User: The target is an ArsR family transcriptional regulator from Negativicutes.

Target sequence: MTTLEGHASREIRGRIMKILKLNYPQQTGDKLIAEILLDAQYSTSPAAVETHLIYLREKGYITLEEAECLGVSRKLAKLLPKGIDLIEGNIPQDVGVDLDG

Starting nanobody, numbered sequentially along the chain: EVQLVESGGGLVQAGGSLRLSCAASGFTVSTGFMDWYRQAPGKQRVVVASILSDGTTQYSNSVKGRFTISRDNAKNTVYLQMNSLKPEDTAVYYCAALAWDSLGVLKFYWGQGTQVTVSS

Predicted complex (target, then binder):
Amino acid sequence: MTTLEGHASREIRGRIMKILKLNYPQQTGDKLIAEILLDAQYSTSPAAVETHLIYLREKGYITLEEAECLGVSRKLAKLLPKGIDLIEGNIPQDVGVDLDG
Amino acid sequence: EVQLVESGGGLVQAGGSLRLSCAASGFTVSTGFMDWYRQAPGKQRVVVASILSDGTTQYSNSVKGRFTISRDNAKNTVYLQMNSLKPEDTAVYYCAALAWDSLGVLKFYWGQGTQVTVSS
Repeated sequence: MTTLEGHASREIRGRIMKILKLNYPQQTGDKLIAEILLDAQYSTSPAAVETHLIYLREKGYITLEEAECLGVSRKLAKLLPKGIDLIEGNIPQDVGVDLDG
Repeated sequence: EVQLVESGGGLVQAGGSLRLSCAASGFTVSTGFMDWYRQAPGKQRVVVASILSDGTTQYSNSVKGRFTISRDNAKNTVYLQMNSLKPEDTAVYYCAALAWDSLGVLKFYWGQGTQVTVSS
């Protein structure tokens, strides 16, 4: 990632974590996450959001469940305990997830 | 209908203080995320402070130590106390919320904004 793209990506991932925390313990769909981020004027796309969700899953912060509704595939995200601990400051900060904004 | 109404902006000398208020209606502020954003002339709107539903606060590096976000649940209002103001803090300040609508759908809401002008 370039310095600017890396910063924007880290900020967006932080925002995704906060969205998931607010809706916890409910799962949150990737399309809804993208809509919320765009409404909040973040420069992103549905494809970029999916990439961020995969990143967060690989870090162990969230689960992703694939689902199909009316022939349309979507991903449903939910925080794992490690993700909650990250947001609450119970584990060290992750440079890839900027919670401060 | 969710509404956010900012107040408390104005003209202030550098080094001064202002307190912004964001009165919310249509949802309970303790159940959602509340943010303060600002937009300086010719620039993108950026977040400066957040208060999470559990009361956790977060700040951008540019305002950390000078600004304080707080919440008064009895008045359904969120505040931004701005101290040690600098000319670069000049912007329109927006209250924003991530909250559920009446159908239970999570949505992002903006207030109308309040102007803060810091003169040297």

All structures and changes in binding here are predictions, not measurements.

What comes of swapping the binder's L to Y at position 98 and F to M at position 108?

Model: The variant is far inferior by the score, so the start remains the baseline. In the binder's CDR3 loop, L98 rests against target I19, L22 and I36, and F108 against target D39 and A40. No reliable pose emerges afterward. Disturbed packing on these helices is plausible, but either swap could be responsible.

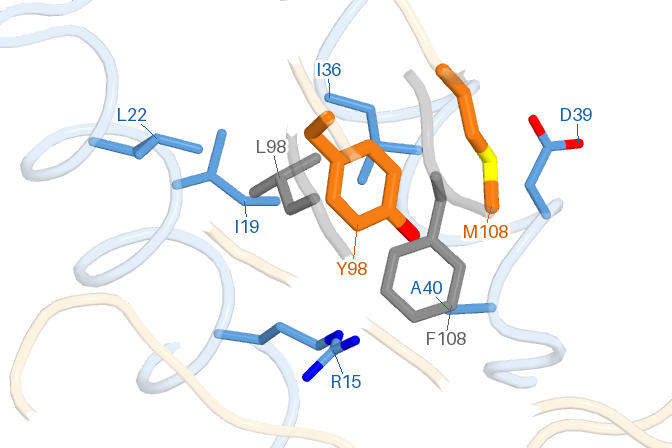
L to Y at position 98 and F to M at position 108 near target I19, L22, I36, D39 and A40, with old side chains gray, new ones orange and target residues blue. Throughout, dashed lines are the polar contacts of just the one model drawn; only those that persist from model to model count as bonds in the text.

User: What about Y to H at position 59?

Model: This is superior by the score and becomes the baseline. Both side chains, in CDR2, only graze target D100, so the contacts don't explain the gain.

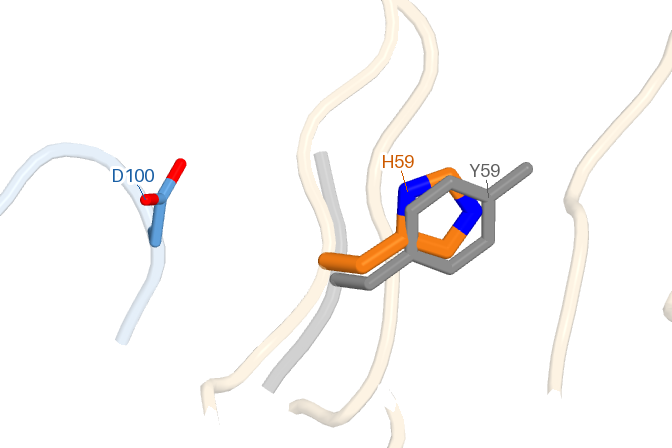
Y to H at position 59, beside target D100.

User: And G to I at position 32 with D to W at position 54?

Model: By the score, that pair is far inferior. Binder G32, in CDR1, brushes target L22, while D54 forms a salt bridge with target K21 despite the like charge of E88 nearby. The variant cannot be placed confidently, perhaps because of the lost charge pair or the added bulk.

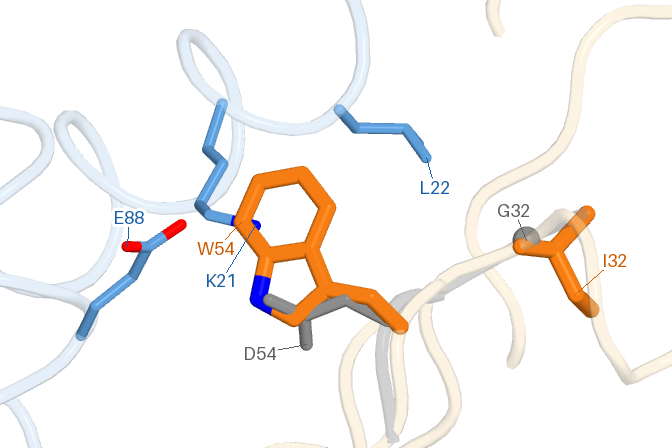
G to I at position 32 and D to W at position 54, laid onto the earlier pose near target K21, L22 and E88.

User: How do F to Y at position 33 and L to F at position 98 fare?

Model: They are far inferior by the score. Binder F33 contacts target R15, K18 and L22, and L98 sits on the adjoining hydrophobic patch. Both replacements are larger and may crowd this surface, though there is no dependable pose to confirm it.

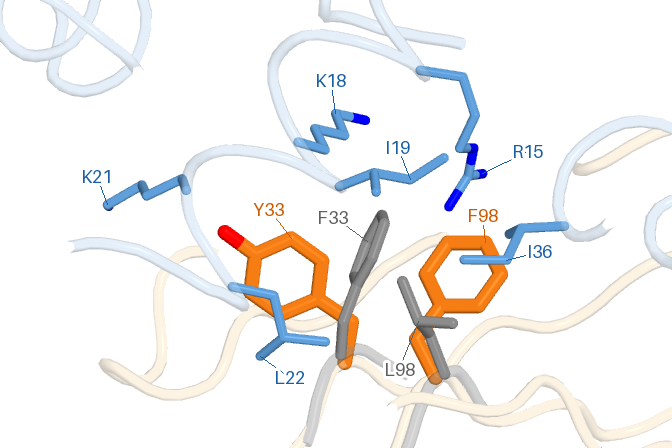
F to Y at position 33 and L to F at position 98, near target K18, I19, L22 and I36.

User: What happens with H to K at position 59 and W to S at position 100?

Model: The result is far inferior by the score, with an uncertain pose. Binder H59 hardly reaches the target, whereas W100 lies against target L22. Losing that large ring seems the likelier cause, but the swaps aren't separated.

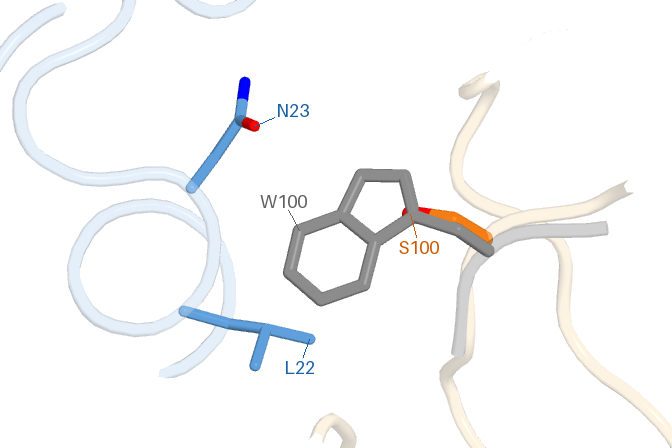
W to S at position 100, near target L22 and N23.

User: And G to Y at position 32 plus F to L at position 33?

Model: This variant is also far inferior by the score and has no trustworthy pose. Tyrosine adds bulk beside target L22, while leucine removes the ring that meets target R15, K18 and L22. Both variants that enlarge binder G32 fare badly, hinting at limited room, although neither isolates it.

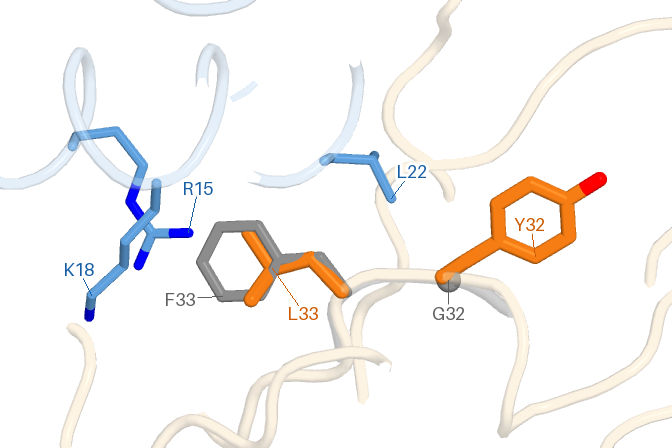
G to Y at position 32 and F to L at position 33, near target R15, K18 and L22.

User: What do Q to F at position 58 and L to I at position 106 do?

Model: They make a design far superior by the score, and both enter the baseline. Binder Q58 hydrogen-bonds to target K18 and touches L99. F58 gives up that bond but nestles against target K18, I87 and L99, whose nonpolar carbons probably suit a ring. Meanwhile, binder residue 106 shifts its contact from target I36 to N23. Neither swap can take sole credit.

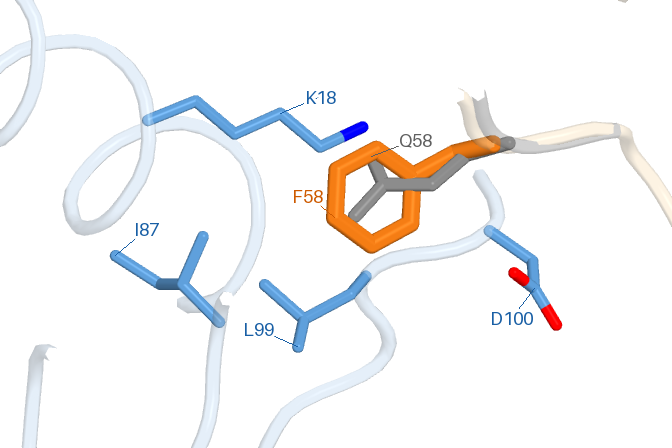
Q to F at position 58, near target K18, I87 and L99.

User: How about I to Y at position 106?

Model: It is inferior by the score, so isoleucine stays. Binder I106 touches target N23, and tyrosine reaches L22 and L32 as well. The broader contact brings no benefit and leaves the decline unexplained.

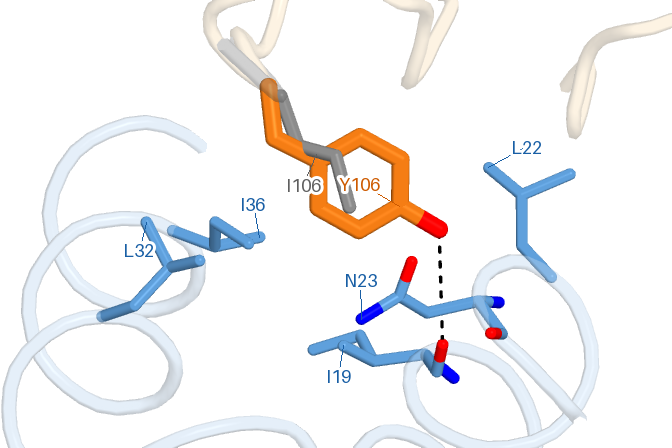
I to Y at position 106, near target L22, N23 and L32.

User: And going back, H to Y at position 59?

Model: The two are about level by the score, and the baseline keeps H59. Either residue just skims target D100, and histidine's earlier advantage isn't evident in this background.

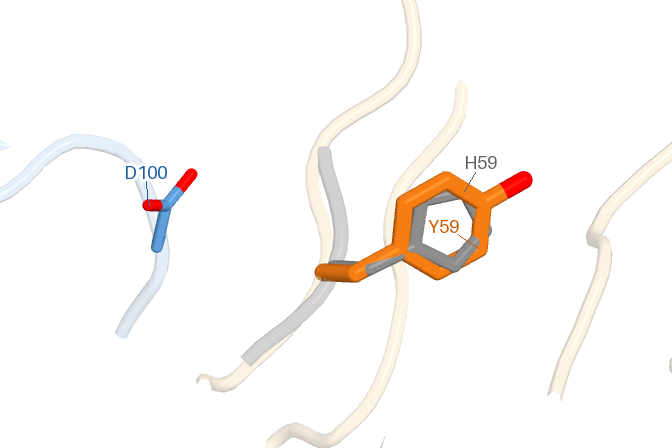
H to Y at position 59, beside target D100.

User: What follows from F to R at position 58?

Model: Arginine is far inferior by the score. It hydrogen-bonds to the backbone of target L86 and I87, keeps contact with L99 and forms a salt bridge with D100. Binder Y37 also gains a hydrogen bond to target Y42. However, the ring's packing against target K18 and I87 disappears, as does binder F33's against target R15. The new polar bonds may not repay that loss and the cost of shedding water.

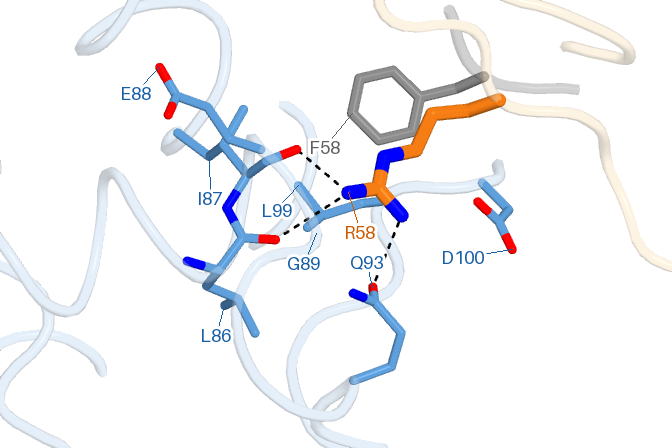
F to R at position 58, near target L86, I87, L99 and D100.

User: What about L to W at position 52 with I to N at position 106?

Model: Together they are far inferior by the score and yield no convincing pose. Binder L52 leans on target K18, and I106 on target N23. Tryptophan may be too bulky, or asparagine too polar, to preserve that fit.

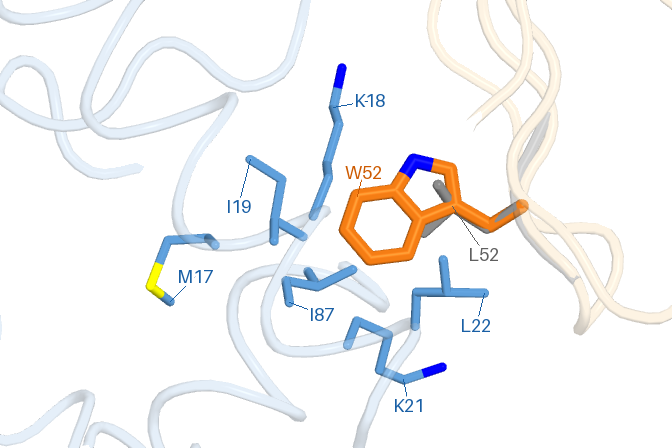
L to W at position 52, laid onto the earlier pose near target K18, K21 and I87.

User: And D to Q at position 35?

Model: That single swap is far inferior by the score. Binder D35 forms a salt bridge with target R15. Neutral glutamine cannot supply the charge, and the pose becomes uncertain, suggesting that this pair anchors the interface.

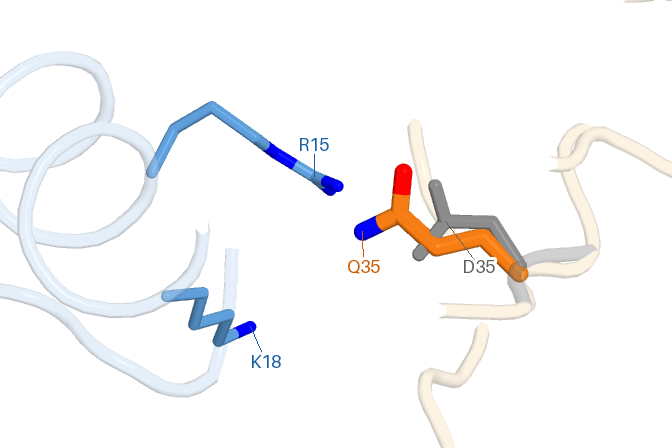
D to Q at position 35, laid onto the earlier pose near target R15 and K18.

User: What if D to Q at position 35 comes with L to T at position 52?

Model: It is again far inferior to the baseline by the score, without a reliable pose. The charge facing target R15 is gone, and threonine offers target K18 less nonpolar surface. Since the first swap is damaging alone, threonine's effect is unknown.

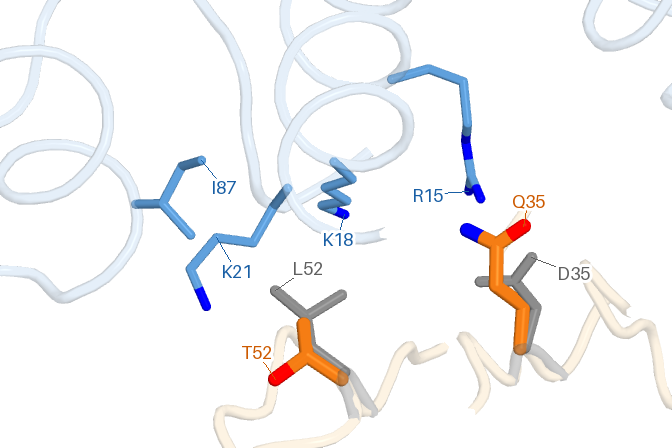
D to Q at position 35 and L to T at position 52, laid onto the earlier pose near target R15 and K18.

User: How do L to F at position 52 and W to V at position 100 compare?

Model: By the score they are far inferior, and their placement is unresolved. Phenylalanine might crowd target K18 where leucine fits, while valine might fall short of target L22, which tryptophan reaches.

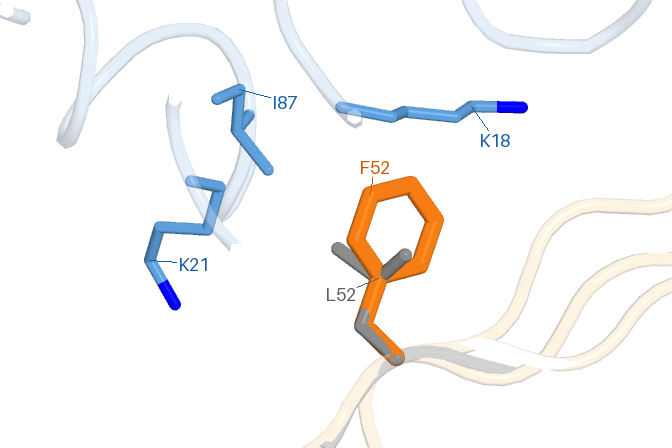
L to F at position 52, laid onto the earlier pose near target K18, K21 and I87.

User: And F to P at position 108?

Model: Proline is inferior by the score. It keeps phenylalanine's contact with target D39 but loses A40. Binder L98 also loses target I19, and binder W110 loses target Q41 and trades its hydrogen bond from D39's backbone to the side chain. New contacts from binder Y37 to target A40 and binder I106 to target L22 apparently don't compensate.

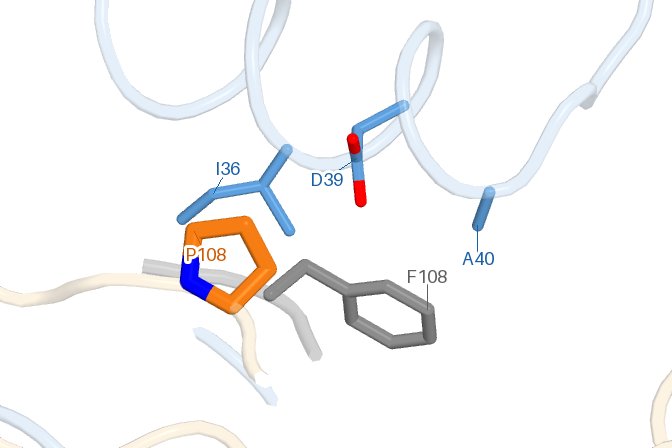
F to P at position 108, near target I36, D39 and A40.

User: What about W to V at position 100 with I to K at position 106?

Model: This combination is far inferior by the score. The old residues meet target L22 and N23. Now the binder sits differently, with K106 forming a salt bridge to target D39 and V100 finding no consistent partner. One new charge pair seemingly cannot replace the earlier fit.

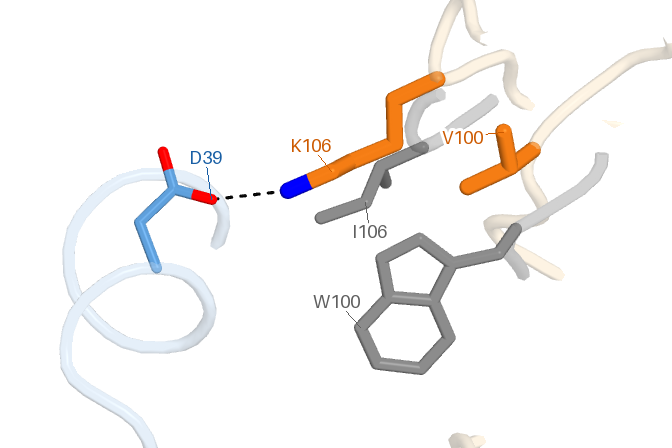
W to V at position 100 and I to K at position 106, with target D39 and the old binder laid onto the new pose.

User: And F to L at position 33 with T to L at position 56?

Model: The variant is superior by the score and becomes the baseline. Binder L33 retains target K18 but gives up R15 and L22. Where T56 only brushes target I87, L56 settles against I87 and E88. That added packing may drive the gain, though neither swap is isolated. L33 is evidently tolerated here, which casts suspicion on its earlier partner, Y32.

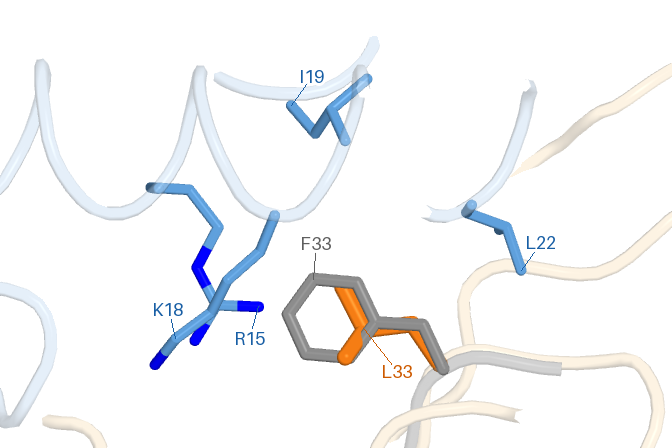
F to L at position 33, near target R15, K18 and L22.

User: Which design is best overall, and what does this target want?

Model: The best is the latest baseline: EVQLVESGGGLVQAGGSLRLSCAASGFTVSTGLMDWYRQAPGKQRVVVASILSDGLTFHSNSVKGRFTISRDNAKNTVYLQMNSLKPEDTAVYYCAALAWDSLGVIKFYWGQGTQVTVSS

It carries L33, L56, F58, H59 and I106, is far superior to the start by the score, and has a confidently predicted interface.

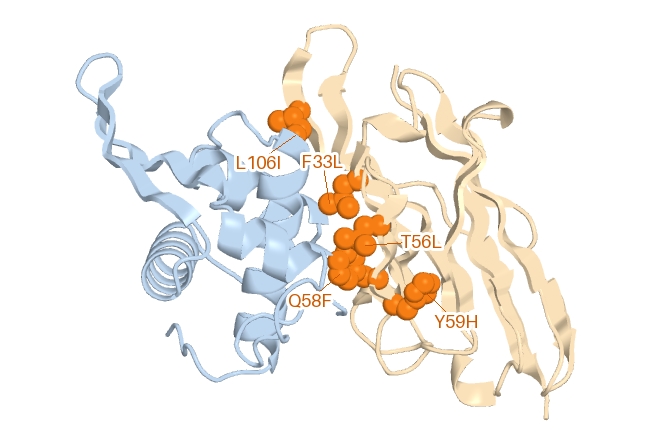
The whole final complex, with the target pale blue, the binder pale orange and side chains that differ from the start as orange spheres.

The predictions favor hydrophobic packing supported by well-placed charges. The clearest preferences are for acidic D35 facing target R15, aromatic F58 against target K18, I87 and L99, and F108 against target D39 and A40. With less certainty, since the swaps are paired, they favor leucines at 33 and 52 by target K18, at 56 by target I87 and at 98 on target I19, L22 and I36, plus W100 on target L22. Isoleucine is preferred over tyrosine at 106, which meets target L32 in the final model.

The favored design also keeps salt bridges from binder D54 and K64 to target K21 and D100, respectively, and binder W110's hydrogen bond to target D39's backbone. The predictions argue against neutralizing position 35, arginine at 58 and proline at 108, and more tentatively against enlarging 32, 52 or 98 or shrinking 100.